# Shaping a nanobody against a YtzC family protein

An arginine stands out among the acidic, polar and hydrophobic residues of a helical site on the target, a YtzC family protein from Bacillaceae. The binder is a 113-residue nanobody. All complexes here are computer models, and the binding outcomes are predictions drawn from them, not measurements.

Target sequence: MVATRESVDNIIQQANQCIENAEEQLDISNRNGYEINSEYSNVQRELANVENEIRKLMDSASHQQRDQLHRIHLVVTNYMNDMVLDHIQLNKYE

Starting nanobody: QVQLQESGGGLVQPGGSLRLSCAASGTGARLFNAGWYRQAPGKERELVASIIGSRFTSYAESVEGRFTISRDNVKNTLYLQMNSLKPEDTAMYYCRDDSTGSWGQGTQVTVSS

Computed backbone of the complex, before any changes:
């Protein structure tokens, strides 16, 4: 599919919201130090969906749009990794 | 509209320090995904430091260990602490909100004896 200005703007706004949600859930998990709830898992799913949509748009984006999408893609991927690694660390403490 | 106002530039001797500020105002001005850029005369604008969310910072190799980016979420202000300044750091410094693509007007940093 061909990237449009509207579709790129929409996915960046969605990605920023998912990142904010991820930060909130990581902060809650870190503060409480115990459980992963359904909202944490929902955010992981949302990040995965956004990551997939960003990849699709990068295939058809202009060079300027692709640079913008690439930056936000790296951030989304880093949060996806952090939420996996943070979960693993919590499970190590029994 | 997002509006960005840089300040804190000036003339400083080599080895000195400066702290740049970028105050953001307007709807959507959060500097969640933001950075500092610089441009010396005759050169392309380059990324100096970036911050994304609360956890992710990155720096150009030429400034790593000397510069620190930070954000005050209450004041919606982005900072660049510049230590151990060198003549090659002389440039116009710009703040950018990478979420909106908005730029500030720039603040001049001159490092000269």
């Amino acid at each position: 599919m061909v990237a449009t200005r509207e579709s790129v703007d929409n996915i960046i706004q969605q990605a920023n919201q998912c990142i904010e949600n991820a930060e909130e859930q990581l902060d809650i998990s870190n503060r409480n130090g115990y459980e992963i709830n359904s909202e944490y898992s929902n955010v992981q799913r949302e990040l995965a969906n956004v990551e997939n949509e960003i990849r699709k748009l990068m295939d058809s984006a202009s060079h300027q749009q692709r640079d913008q999408l690439h930056r936000i893609h790296l951030v989304v991927t880093n949060y996806m990794n952090d939420m996996v690694l943070d979960h693993i660390q919590l499970n190590k403490y029994e | 509209q997002v509006q960005l106002q840089e300040s804190g530039g000036g003339l400083v001797q080599p080895g000195g320090s400066l702290r740049l500020s970028c105050a953001a105002s307007g709807t959507g001005a959060r500097l969640f995904n933001a950075g500092w850029y610089r441009q010396a005369p005759g050169k392309e604008r380059e990324l100096v430091a970036s911050i994304i969310g609360s956890r992710f910072t990155s720096y150009a190799e030429s400034v790593e260990g000397r510069f620190t980016i930070s954000r005050d979420n209450v004041k919606n202000t982005l900072y660049l602490q510049m230590n151990s300044l060198k003549p090659e750091d002389t440039a116009m410094y710009y703040c950018r909100d990478d979420s909106t693509g908005s730029w500030g007007q720039g603040t001049q940093v001159t490092v000269s004896s």

Numbering runs sequentially along each chain and follows no antibody scheme. Every swap is in the nanobody, and each variant is compared with the working design, the best so far.

## I52T and D98Y

What do I52T in CDR2 and D98Y in CDR3 do to a starting design that has no reliable placement on the target? The predicted effect is negative. The variant also lacks a dependable pose, so no contacts explain the result.

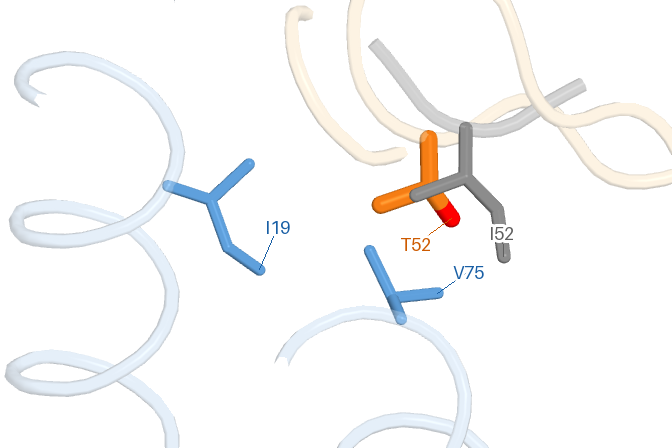
I52T near target I19 and V75, with the old side chain gray, the new one orange and target residues blue. In every panel, a dashed line is a polar contact in that particular model; some don't hold up in repeat predictions, and the text doesn't count them.

## S99G

What happens when S99G removes a CDR3 side chain with no established contacts? The modelled interaction gets stronger, and this becomes the working design. A pose emerges, with G99 grazing target Q13 and N16. Glycine may let the loop approach more closely.

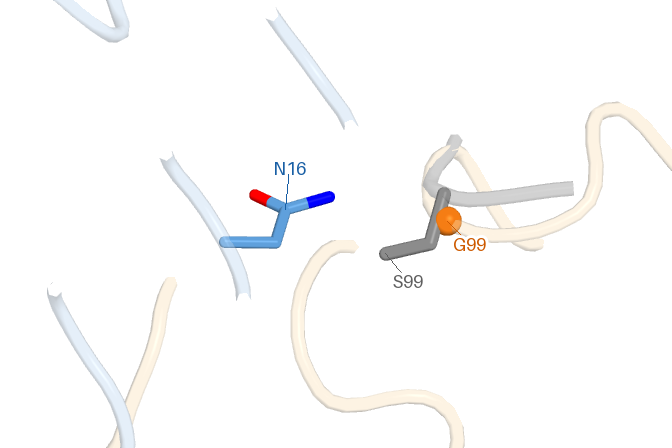
S99G near target N16, with the old binder laid onto the new pose.

## F32S

How does F32S fare in CDR1, where phenylalanine rests against target N16, I19, E20 and E23? Predicted binding weakens, and the pose becomes uncertain. Serine is probably too small to cover that stretch of helix.

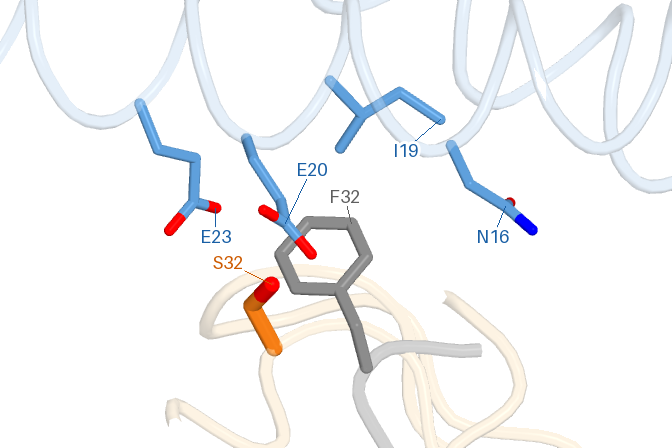
F32S beside target N16, I19, E20 and E23.

## S54R

What follows from S54R in CDR2, where serine hydrogen-bonds to target E23 through backbone and side chain? The predicted effect is strongly positive, and the swap is kept. R54 retains the backbone bond, lies along E23 and forms salt bridges with target E23 and D27. A long, positive side chain seems well matched to this acidic pair. Elsewhere, binder I52 gains contact with target R71, and binder D98 forms a salt bridge to it.

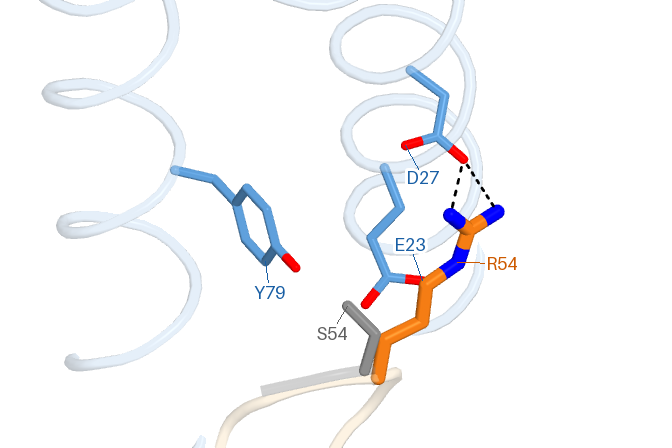
S54R with target E23, D27 and Y79.

## F32Y, I52L and R54N

What if F32Y, I52L and R54N come together? F32 covers target N16, I19, E20 and E23, I52 meets target R71, I72 and V75, and R54 holds the acidic pair. The modelled interaction gets much weaker, with no trustworthy pose. Losing the arginine's charge is a plausible cause, but the swaps cannot be separated here.

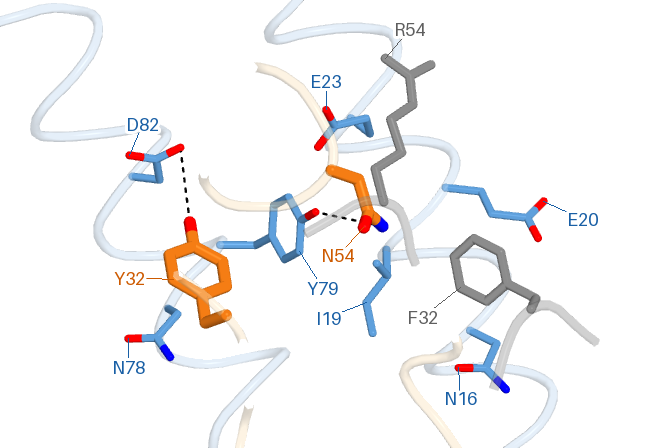
R54N and F32Y, with target N16, I19, E20, E23, N78, Y79 and D82.

## R54I, S58D and G99S

How about R54I, S58D and G99S? R54 pairs with target E23 and D27, S58 in CDR2 brushes target R71, and G99's backbone now hydrogen-bonds to target Q13. The predicted effect is strongly negative, and the binder has no settled position. Both earlier gains are removed, which may be explanation enough and leaves S58D's role unknown.

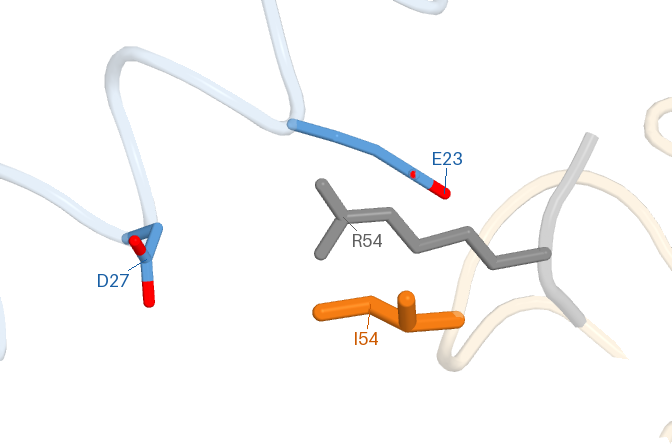
R54I beside target E23 and D27.

## R55W

What does R55W do in CDR2, where arginine hydrogen-bonds to target N78, leans on Y79 and forms a salt bridge with D82? The modelled interaction gets weaker. Tryptophan only skims Y79, and its bulk apparently cannot replace the lost polar contacts.

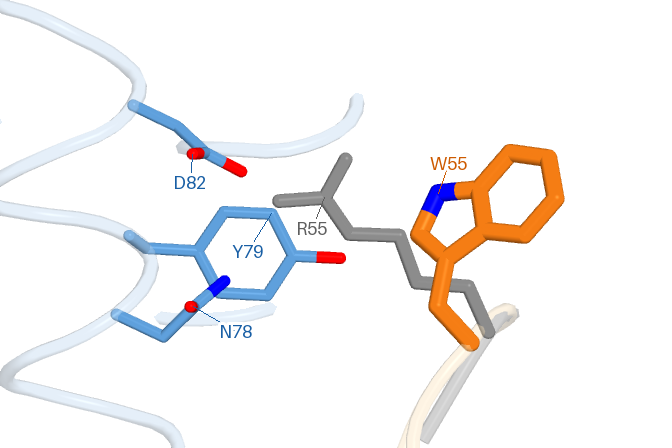
R55W beside target N78, Y79 and D82.

## N33F

What comes of N33F, which replaces a CDR1 asparagine hydrogen-bonded to target N16? The predicted effect is negative. The ring reaches target I12, Q68 and I72, but the N16 bond goes, as does binder G99's bond to target Q13. In this setting, the new packing seems not to repay those losses.

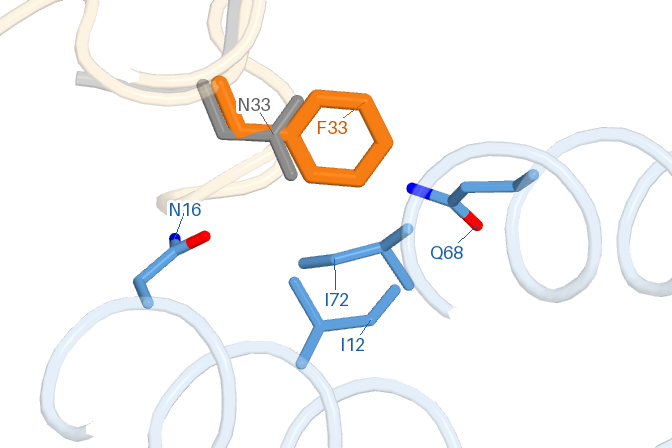
N33F among target I12, N16, Q68 and I72.

## F56I

How does F56I play out in CDR2, where the ring lies against target V75, N78 and Y79? Predicted binding drops sharply, and no clear pose remains. Isoleucine is hydrophobic too, so the ring's broad, flat shape probably matters.

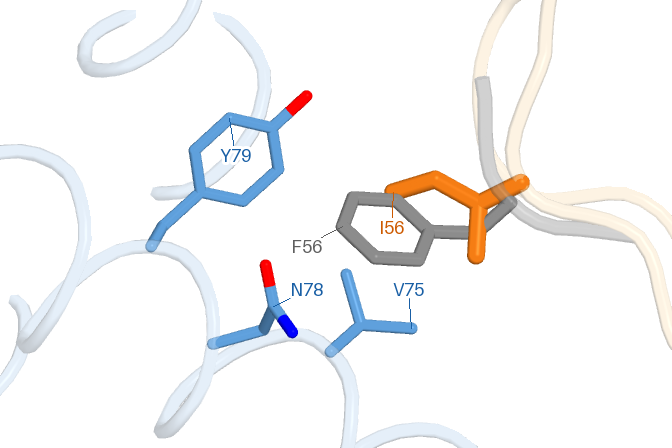
F56I near target V75, N78 and Y79, with the variant laid onto the earlier design's pose.

## F56M and D98N

What about F56M with D98N? F56 covers target V75, N78 and Y79, while D98 touches target Q68 and pairs with R71. The modelled interaction gets far weaker, and placement is unreliable. Either the missing ring or the missing charge could be responsible.

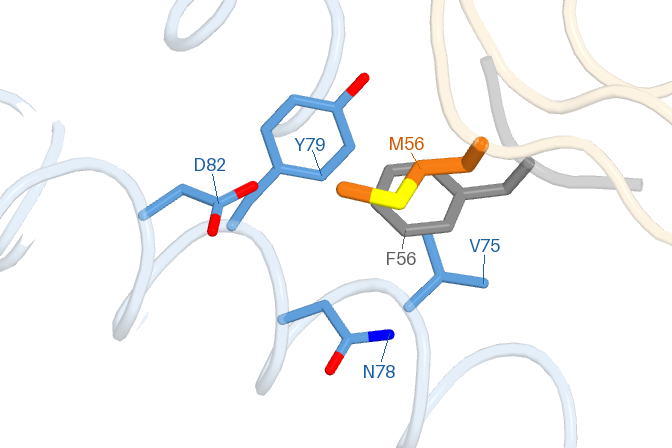
F56M with target V75, N78, Y79 and D82.

## N33F and R96L

What happens when N33F is combined with R96L in CDR3? N33 bonds to target N16, and R96 makes only glancing contact with target Q68. The predicted effect is positive, and both swaps enter the working design.

F33 now sits against target I12, Q68, R71 and I72, while L96 still only grazes Q68. Binder S50 gains packing and a hydrogen bond with R71, and binder D98 trades its R71 salt bridge for a hydrogen bond to Q68. Since N33F alone is unfavorable, R96L makes the difference in this pairing. Removing a positive charge may help the binder settle around target R71, though R96L is not tested by itself.

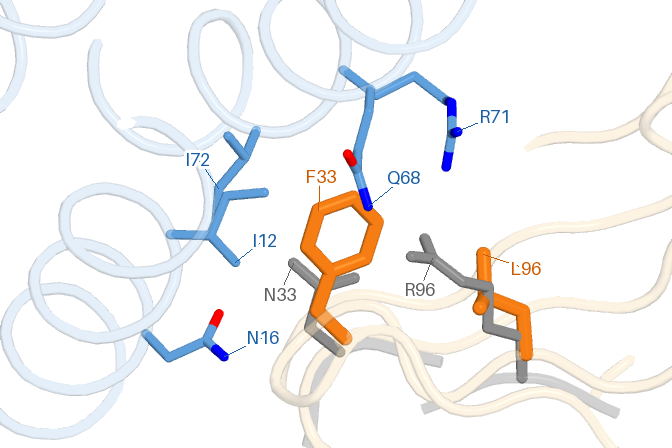
N33F and R96L, with target I12, N16, Q68, R71 and I72.

## F56Y

What does F56Y change by adding a hydroxyl to the ring facing target V75, N78 and Y79? The modelled interaction stays about the same, and the working design keeps F56. Tyrosine covers the same residues, consistent with the ring being what counts, although binder R55 stops leaning on Y79.

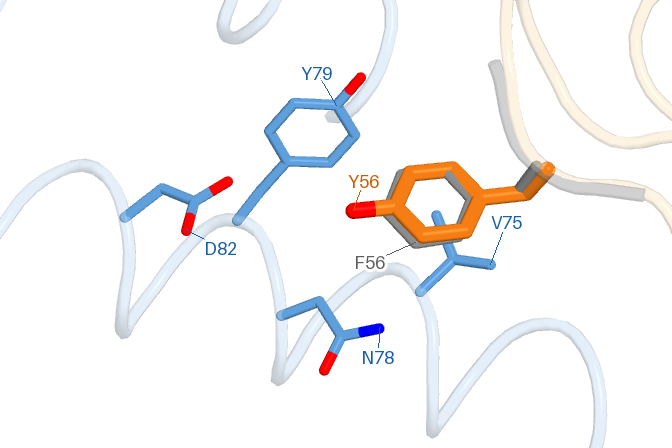
F56Y with target V75, N78, Y79 and D82.

## T100G

What is the effect of T100G, at a CDR3 threonine with no persistent target contact? The prediction is strongly negative. Glycine makes no lasting contact either. Binder D98 regains its salt bridge with target R71, while binder S50 loses its packing there. These shifts do not readily explain so large a drop.

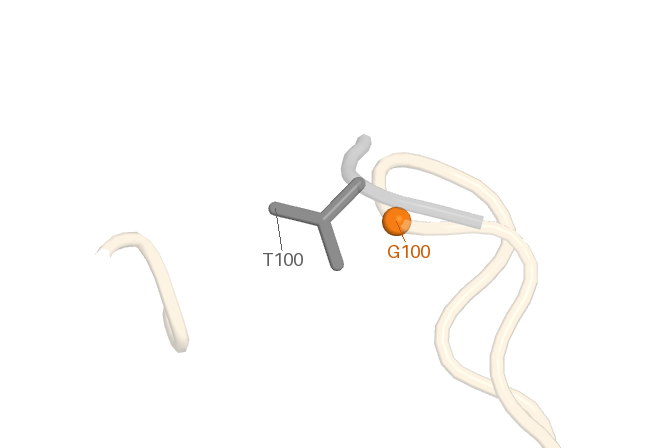
T100G, with no target residue close enough to be drawn.

## F33V

How does F33V fare where the ring meets target I12, Q68, R71 and I72? The modelled interaction gets much weaker, and the pose is no longer dependable. Valine is probably too short to span this patch.

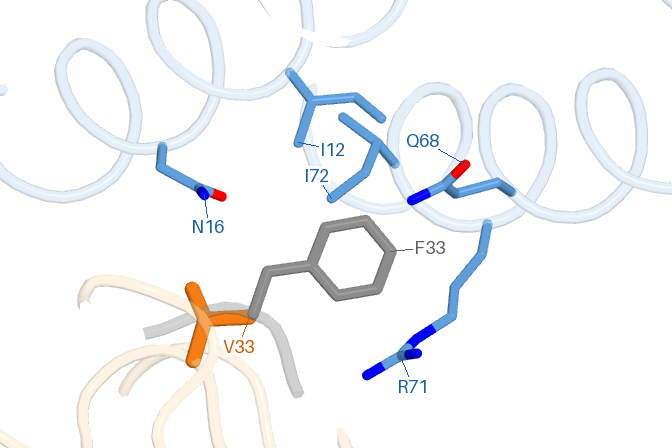
F33V among target I12, N16, Q68, R71 and I72.

## F56Y, D98E and T100G

What do F56Y, D98E and T100G do together? F56 lies on target V75, N78 and Y79, D98 touches and hydrogen-bonds to target Q68, and T100 has no regular partner. The predicted effect is positive, and all three are carried forward.

Y56 preserves the ring's contacts. E98 bonds to Q68 and also forms a salt bridge with target R71, and G100's backbone hydrogen-bonds to target D9. Binder S50 loses its packing on R71. Glutamate's extra reach may allow a loop arrangement in which glycine becomes useful. D98E is never tried alone, however, so the gain belongs to the combination.

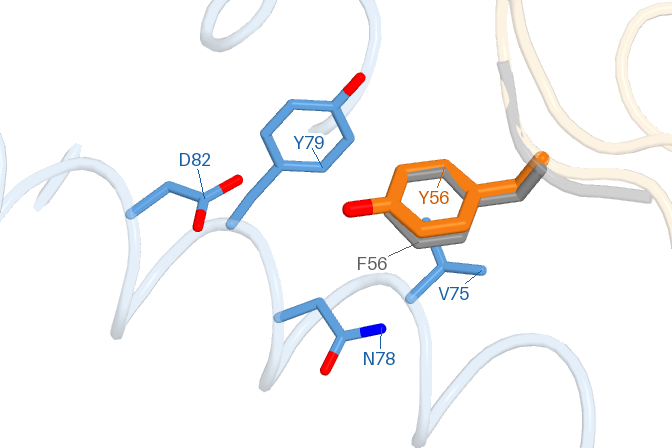
F56Y beside target V75, N78, Y79 and D82.

## R30K

What does R30K do in CDR1, where arginine forms a salt bridge with target E20? The predicted effect is roughly neutral, and R30 stays. Lysine makes the same bridge, suggesting that either positive side chain serves, though binder G100 loses its bond to target D9.

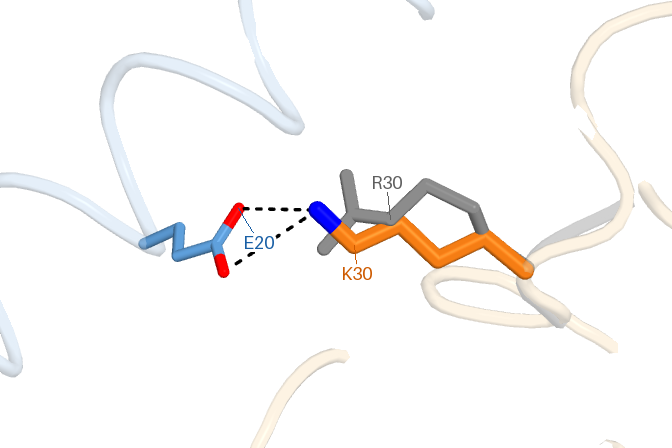
R30K beside target E20.

## F32Y

How does F32Y fare alone, at a ring that now touches target N16, I19 and E20? The modelled interaction gets weaker. Tyrosine keeps those contacts and adds hydrogen bonds to target E23 and the backbone of E20, but binder G100's bond to target D9 disappears. R30K loses that bond with little effect, so the contacts do not fully explain the decline. Burying a hydroxyl may cost more than its bonds return.

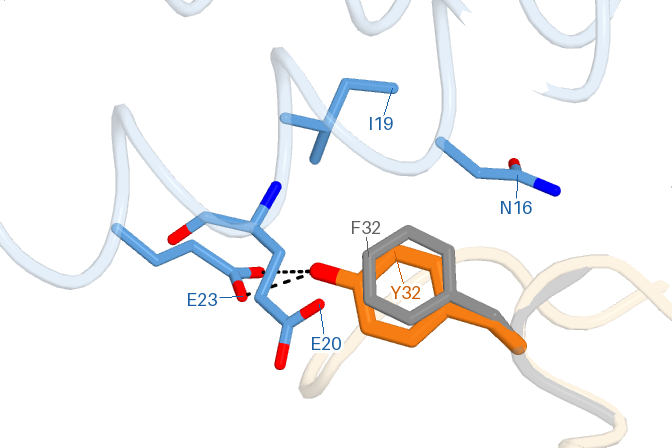
F32Y with target N16, I19, E20 and E23.

## What this target wants

The best design carries N33F, S54R, F56Y, R96L, D98E, S99G and T100G. Its predicted binding is far stronger than the start's, and its interface is modelled with confidence.

Final nanobody: QVQLQESGGGLVQPGGSLRLSCAASGTGARLFFAGWYRQAPGKERELVASIIGRRYTSYAESVEGRFTISRDNVKNTLYLQMNSLKPEDTAMYYCLDEGGGSWGQGTQVTVSS

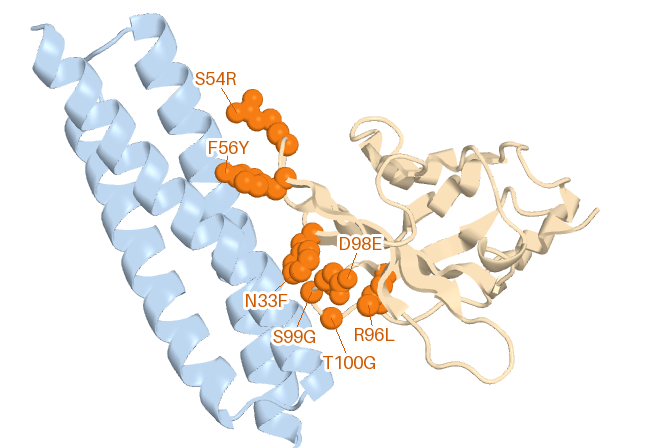
The whole final complex, with the target pale blue, the binder pale orange and side chains that differ from the start as orange spheres.

The predictions favor positive side chains facing the target's acids: binder R54 at E23 and D27, R55 at D82, and arginine or lysine at position 30 for E20. They also favor aromatic rings: binder F32 over target N16, I19 and E20, F33 (accompanied by L96) against I12, Q68, R71 and I72, and phenylalanine or tyrosine at 56 over V75, N78 and Y79.

Target R71 is the hub of the final model, hydrogen-bonded by binder Y37 and S50, flanked by L47 and I52, and paired with E98. The backbones of binder G99 and G100 reach target Q13 and D9, though G100 is favored only alongside E98 and Y56.

The predictions argue against smaller, non-aromatic replacements for the rings, tyrosine at 32, tryptophan at 55 and combinations that remove R54's charge. They also caution against judging a swap in isolation, since N33F and T100G each lower predicted binding alone yet belong to the best design.